An arginine on one of the target's helices is the most distinctive residue of this site: in the starting model, three backbone groups from a single binder loop hydrogen-bond to it. The target is a DUF6966 domain-containing protein from Microbacterium hydrothermale, and the binder is a helical minibinder of 70 residues.

Target sequence: MVTRPDEAARNRGAFVTVARSLAQFLRDHDEKRWSGSIATLAERAEAAGDGDDIRQVASQTLRLFGGMGSLNDVMLPVDGSYPREVNARLDALTSELYTAAHALIPSR

Starting binder: GMTLKEIKKTKEYKKLVKNYKEVTKSYSKYFEENPDKGSEDGEYTDEVMYYINETSIAMSKIKKYIILNQ

All structures and effects here are computed, with outcomes judged at the modelled interface rather than measured. Every substitution is in the binder, and each variant is compared with the reference, the best design so far.

What happens with tyrosine in place of both Lys63 and Leu68 in the binder's third helix? Lys63 forms a salt bridge with the target's Asp91, hydrogen-bonds to the backbone of Asn72 and Val74, and rests against Met75. Leu68 grazes the target's Arg84.

Prediction: The modelled interaction gets weaker, and the binder docks differently. Tyr68 lies against Arg84, but Tyr63 only brushes Met75. Losing the lysine's charge and hydrogen bonds is a plausible cause, though the substitutions are not separated.

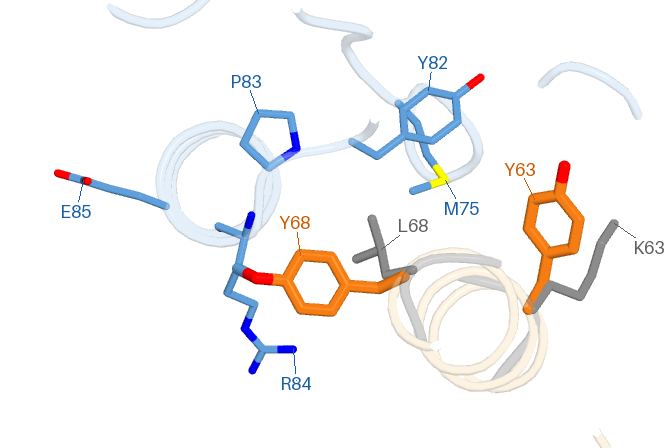
Tyrosines at binder positions 63 and 68 near the target's Met75 and Arg84, with the models superimposed, old side chains gray, new ones orange and target residues blue. The close-ups each come from a single predicted structure, whose polar contacts are dashed; only those that persist from model to model count as bonds in the text.

How does threonine do in place of Ile66, a third-helix residue that leans on the target's Met75?

Prediction: The complex is predicted to be greatly destabilized, and no reliable pose emerges. Threonine is smaller and more polar, so it probably covers the greasy methionine poorly.

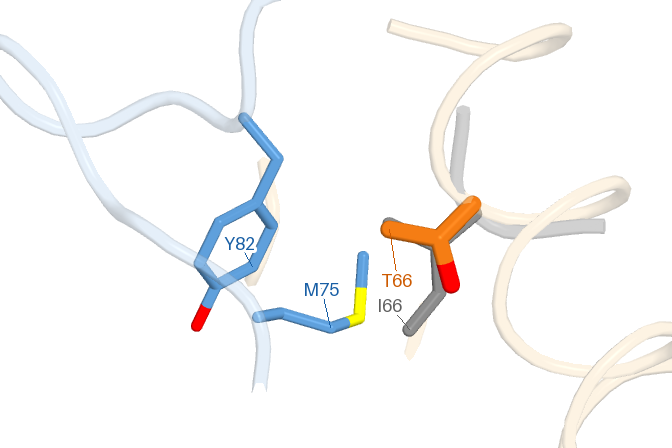
Threonine in place of Ile66, with the target's Met75 and Tyr82.

Asp41, in the binder loop before the third helix, hydrogen-bonds to the target's Gln56. What does leucine do there?

Prediction: Predicted affinity falls. Leu41 touches Gln56 but cannot hydrogen-bond through its side chain. The binder's Lys37, Gly42 and Glu43 all lose their backbone bonds to the target's Arg63, while Gly38 gains one, suggesting that the aspartate helps position the loop.

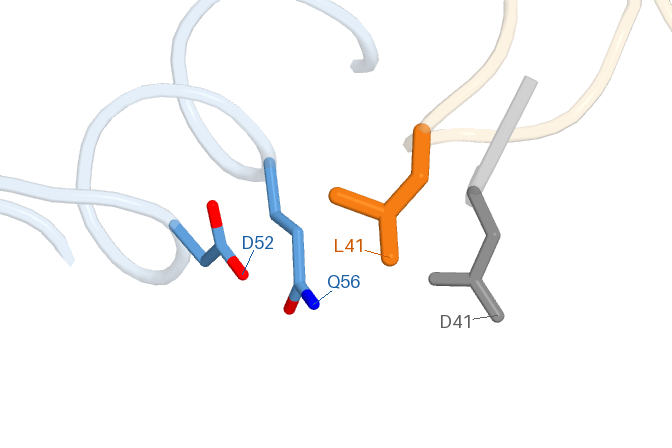
Leucine in place of Asp41, with the target's Asp52 and Gln56.

What about valine in place of Thr24 and phenylalanine in place of Met59? Thr24, in the second helix, contacts the target's Met68, while Met59, in the third, lies against its Asp73.

Prediction: This variant is predicted to bind far more weakly, and its placement is uncertain. A rigid ring may fit badly where flexible methionine sat, but the valine could also be responsible.

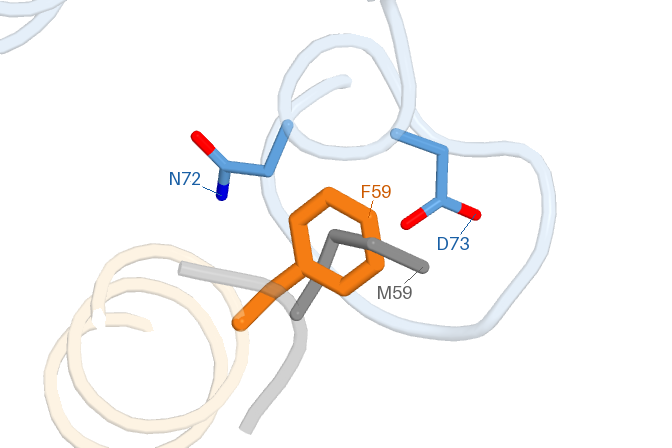
Phenylalanine in place of Met59, with the target's Asn72 and Asp73.

In the second helix, Tyr27 covers the target's Gly66 and Gly67, and Phe31 just reaches its Arg63. What follows from tryptophan in place of Tyr27 and methionine in place of Phe31?

Prediction: The pair is expected to reduce affinity sharply, leaving no trustworthy pose. Glycines expose their backbone to close packing, which the larger tryptophan might upset, although its share of the loss is unknown.

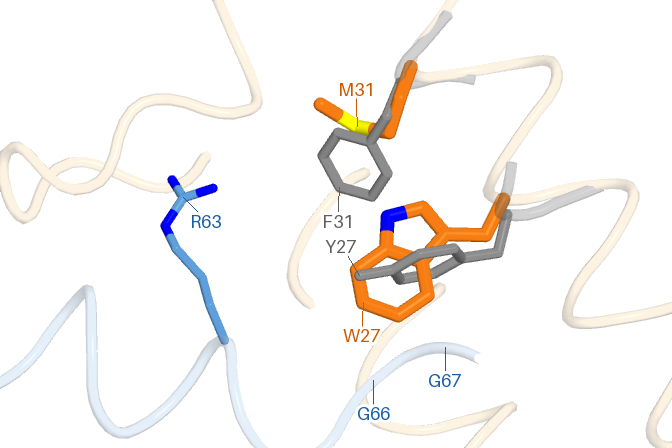
Trp27 and Met31 laid onto the reference pose, with the target's Arg63, Gly66 and Gly67.

What is the effect of glutamine in place of Tyr44 and serine in place of Leu68? The loop residue Tyr44 nestles against the target's Leu62, His102 and Ile105, while Leu68 skims its Arg84.

Prediction: The modelled interaction weakens. Gln44 touches Ser59 and Ile105 and hydrogen-bonds to Arg63, but leaves Leu62 and His102, and Ser68 has no lasting partner. The binder's Gly42 and Glu43 lose their bonds to Arg63. Glutamine is probably a poorer cover for this partly hydrophobic patch.

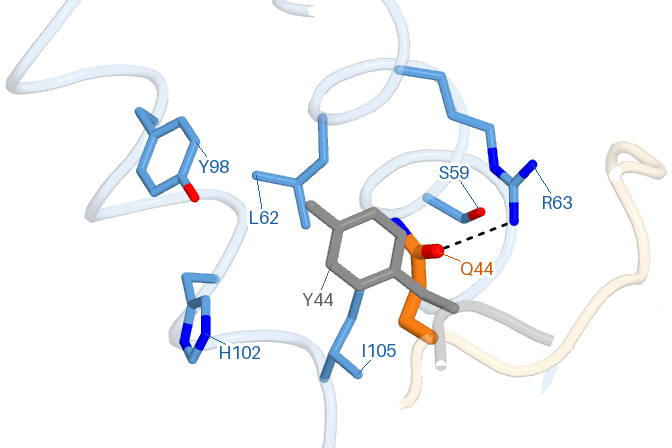
Glutamine in place of Tyr44, with target residues including Leu62, Arg63, His102 and Ile105.

Gly38 in the loop and Val48 in the third helix lie just within reach of the target's Arg63. What if tyrosine takes the place of each?

Prediction: Predicted affinity drops steeply, and the binder adopts another pose. Neither ring holds a steady contact with the target. The added bulk may disturb how the loop sits against the helix.

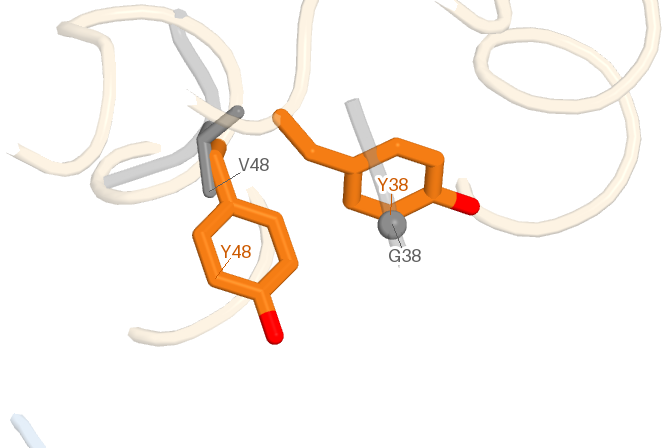
Tyrosines in place of Gly38 and Val48, with the old binder laid onto the new pose.

The loop residue Lys37 hydrogen-bonds to the target's Arg63 through its backbone. How does aspartate fare in its place?

Prediction: It is predicted to destabilize the complex severely, with no dependable pose. A backbone contact alone does not explain this. One possibility is that another negative charge unsettles a loop already carrying Glu40, Asp41 and Glu43.

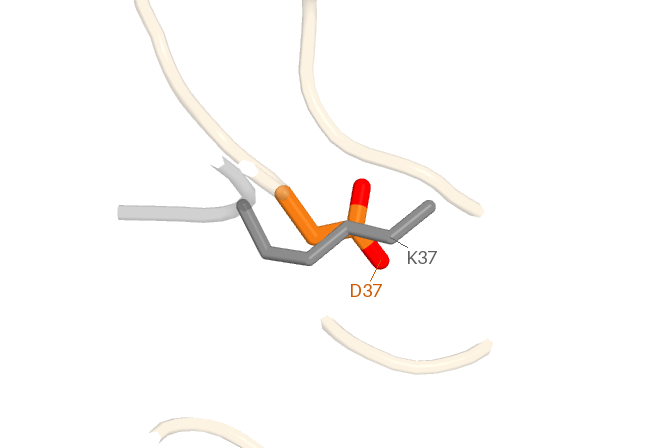
Aspartate in place of the binder's Lys37.

What comes of aspartate in place of Met49, which sits early in the third helix against the target's His102?

Prediction: The variant is predicted to bind much more tightly and becomes the reference. Asp49 hydrogen-bonds to the target's Tyr98 and His102, whose polar groups probably suit a carboxylate better than a methionine. The binder's Tyr27 also gains a bond to the backbone of the target's Gly66, and Tyr44 gains contact with Ser59 and Arg63.

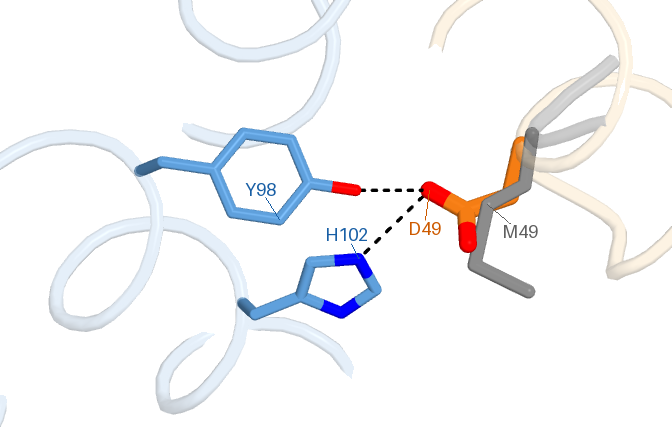
Aspartate in place of Met49, with the target's Tyr98 and His102.

Tyr44 now contacts the target's Ser59, Leu62, Arg63 and Ile105. What does phenylalanine do in its place?

Prediction: Predicted affinity falls, although Phe44 touches the same residues. Only a hydroxyl is removed, so that group appears useful, but the contacts do not show why.

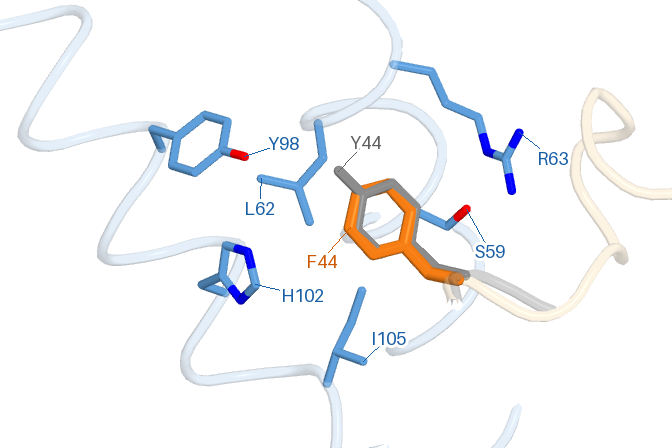
Phenylalanine in place of Tyr44, with target residues including Ser59, Leu62, Arg63 and Ile105.

What if phenylalanine in place of Tyr44 comes with asparagine in place of Asp41, the hydrogen-bond partner of the target's Gln56?

Prediction: The modelled interaction is weaker than the reference's. Asn41 keeps the bond to Gln56, but Phe44 leaves the target's Ile105, and the binder's Tyr27 loses its bond to Gly66. Phenylalanine alone may account for the decline.

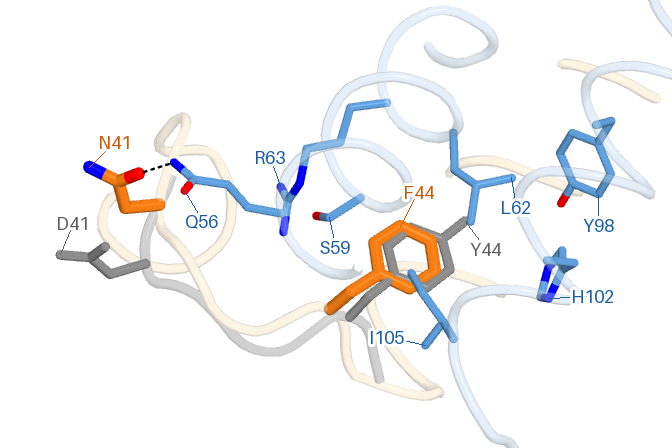
Asn41 and Phe44, with target residues including Gln56, Leu62 and Arg63.

How about tryptophan in place of Tyr44, beside the target's Leu62, and threonine in place of Asn53, a third-helix residue hydrogen-bonded to the target's Tyr98?

Prediction: Together they are expected to reduce affinity. Both new residues keep their predecessors' contacts, but the binder's Asp49 loses its bond to Tyr98, and Thr55 no longer packs against the target's Gly67. Either substitution might nudge the helix out of position.

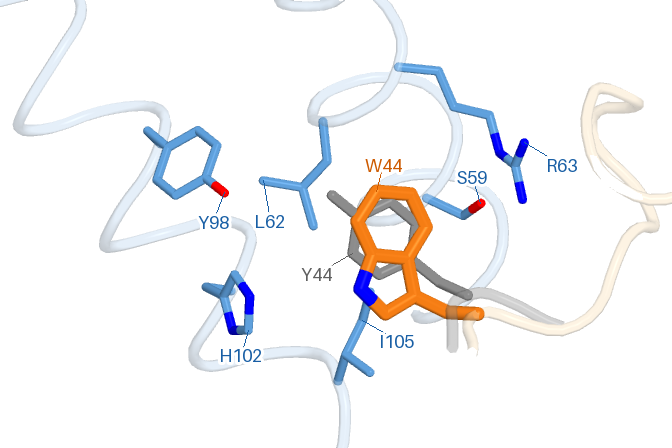
Tryptophan in place of Tyr44, with target residues including Leu62, Arg63 and Tyr98.

Tyr27 lies over the target's Gly66 and Gly67 and hydrogen-bonds to the former, while the loop residue Ser39 grazes its Arg63. What happens with alanine in place of Tyr27 and glutamate in place of Ser39?

Prediction: Predicted affinity plunges. Ala27 makes no steady contact, and Glu39 still only grazes Arg63. The binder's Ser56 loses its backbone bond to the target's Asn72, and Ser60 loses its bond too. Uncovering the glycines is the likelier cause, though it is not tested alone.

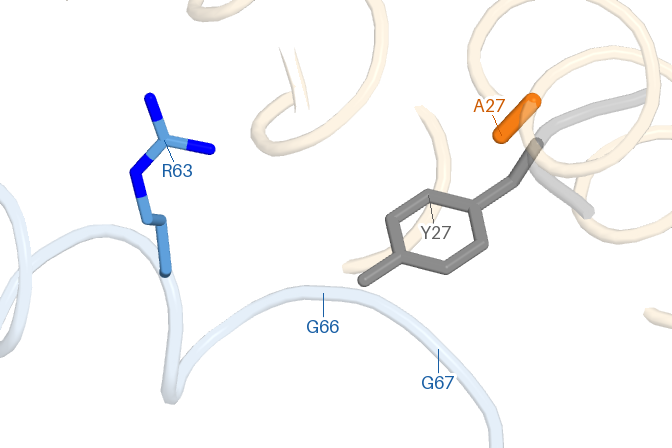
Alanine in place of Tyr27, with the target's Arg63, Gly66 and Gly67.

What results from valine in place of Asn53, which hydrogen-bonds to the target's Tyr98, and aspartate in place of Leu68, at the fringe of its Arg84?

Prediction: The pair is predicted to stabilize the complex, and this variant becomes the reference. Val53 packs against Tyr98, and Asp68 forms a salt bridge with Arg84, although Asp49 gives up its bond to the target's His102. A nonpolar group beside a ring and an acid beside an arginine both make chemical sense, so either or both may contribute.

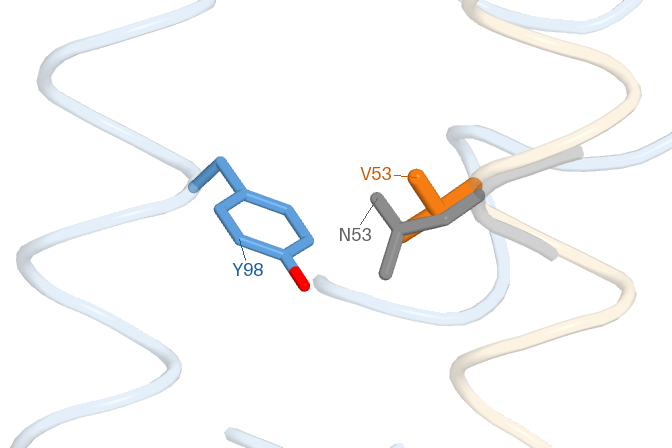
Valine in place of Asn53, with the target's Tyr98.

Asn19, in the second helix, has no steady target contact, while Tyr44 now rests on the target's Ser59, Leu62 and Arg63. How do aspartate in place of Asn19 and phenylalanine in place of Tyr44 combine?

Prediction: The modelled interaction gets much weaker. Asp19 also lacks a partner, and Phe44 shifts to Leu62 and Ile105. The binder's Ile52 leaves the target's Arg63 and Gly66, and Val53 leaves Tyr98. Any effect of Asp19 is presumably indirect.

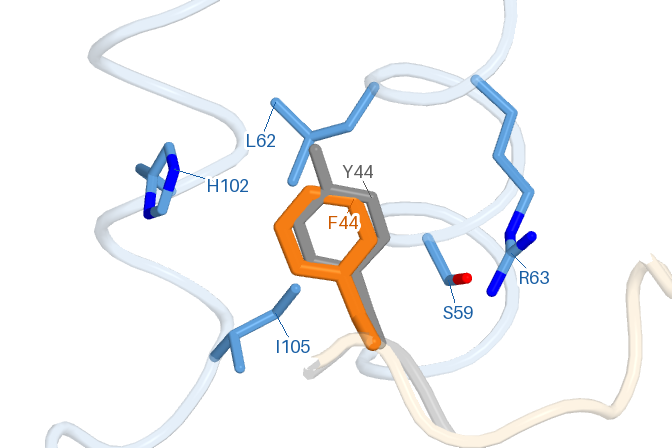
Phenylalanine in place of Tyr44, with target residues including Leu62 and Ile105.

What if phenylalanine in place of Tyr44 is instead paired with isoleucine in place of Leu4, a first-helix residue that skims the target's Tyr82?

Prediction: The variant is predicted to bind more weakly. Ile4 settles against Tyr82, and Phe44 trades the target's Ser59 for Ile105, but Val53 again leaves Tyr98. The added packing seems insufficient to offset the phenylalanine.

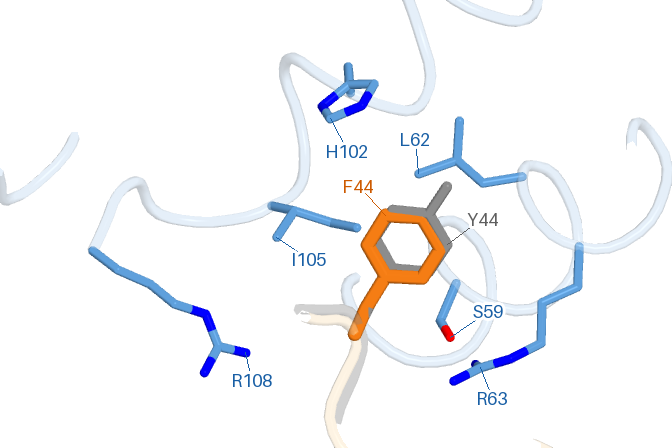
Phenylalanine in place of Tyr44, with target residues including Leu62, Arg63 and Ile105.

And what of phenylalanine in place of Tyr44 with glutamine in place of Lys37, whose backbone bonds to the target's Arg63?

Prediction: These are expected to reduce affinity greatly. Gln37 has no steady target contact, and the binder's Phe44 and Ile52 both leave Arg63. Since neutral glutamine also accompanies a large loss, lysine itself may support the loop, though the phenylalanine clouds this comparison.

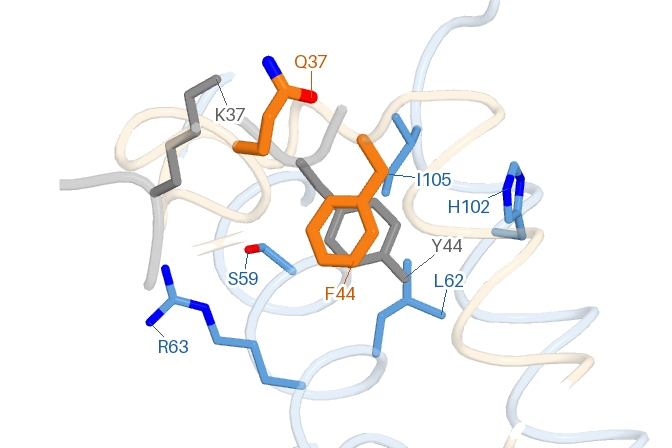
Gln37 and Phe44, with target residues including Ser59, Leu62 and Arg63.

Gly42 makes a backbone bond to the target's Arg63, and Asp68 pairs with its Arg84. What happens with arginine in place of Gly42 and asparagine in place of Asp68?

Prediction: Predicted affinity declines. Arg42 loses the backbone bond and merely brushes the target's Ser59 and Arg63, while Asn68 reduces the salt bridge to a hydrogen bond. Both charge changes look unfavorable beside arginines, but their effects are not separated.

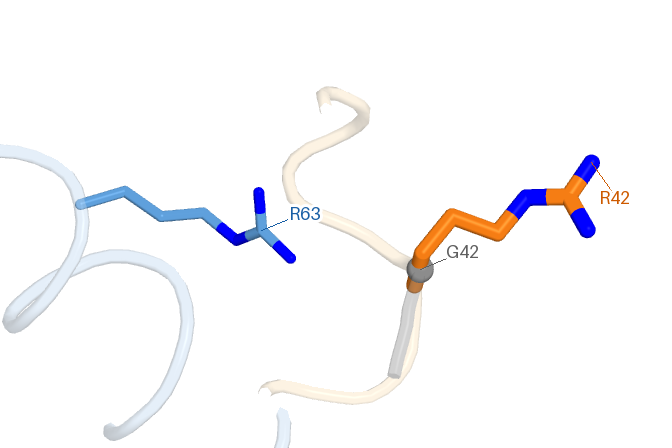
Arginine in place of Gly42, with the target's Arg63.

Midway along the third helix, Ser56 hydrogen-bonds to the target's Asn72, and Met59 lies against its Asp73. What do aspartate in place of Ser56 and leucine in place of Met59 do?

Prediction: Predicted affinity is essentially unchanged, so the reference stays. Asp56 preserves the bonds to Asn72, and Leu59 touches both Asn72 and Asp73. Each appears to do its predecessor's job.

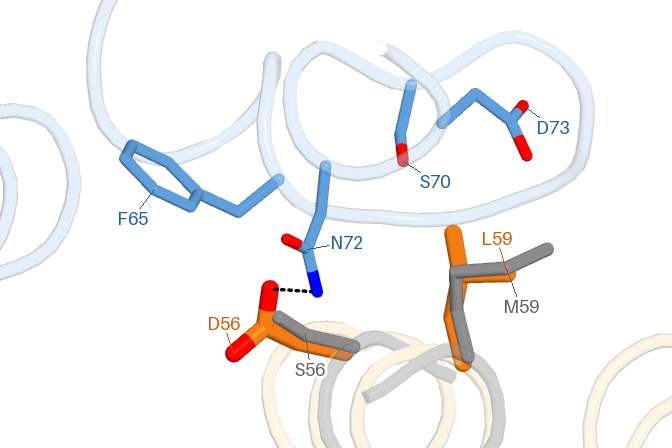
Asp56 and Leu59, with target residues including Asn72 and Asp73.

The best design overall carries aspartate in place of Met49, valine in place of Asn53 and aspartate in place of Leu68. Its interface is confidently modelled, and it is predicted to bind far more tightly than the starting binder.

Final binder: GMTLKEIKKTKEYKKLVKNYKEVTKSYSKYFEENPDKGSEDGEYTDEVDYYIVETSIAMSKIKKYIIDNQ

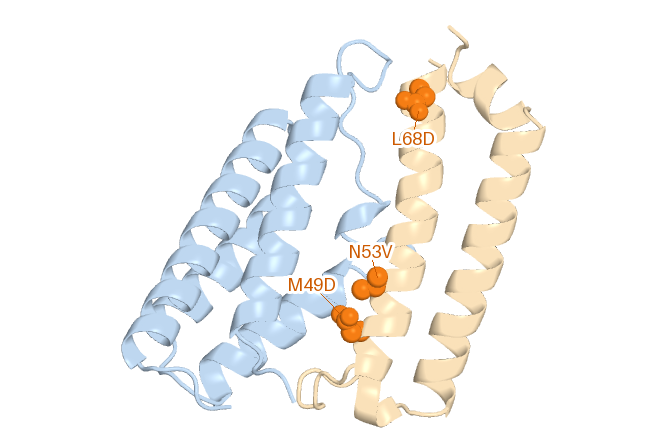
The whole final complex, with the target pale blue, the binder pale orange and the substituted side chains as orange spheres.

For this target, the predictions favor a third helix with well-matched partners along its length. Aspartate at binder position 49, hydrogen-bonded to the target's Tyr98, is the clearest single gain. Valine at 53 against Tyr98 and aspartate at 68 against the target's Arg84 are favored as a pair. Hydrophobic Ile66 suits the target's Met75, and Lys63 supplies a positive charge for its Asp91. Binder positions 56 and 59, beside the target's Asn72 and Asp73, accept aspartate and leucine together.

Elsewhere, the models favor tyrosine at binder position 27, over the target's glycines, and at 44, beside its Leu62. They also favor keeping Lys37, Asp41 and Gly42 in the loop whose backbone holds the target's Arg63. The predictions argue against adding bulk around that loop, replacing Lys37 with an acid, putting a small polar residue at 66, or removing the hydroxyl of Tyr44.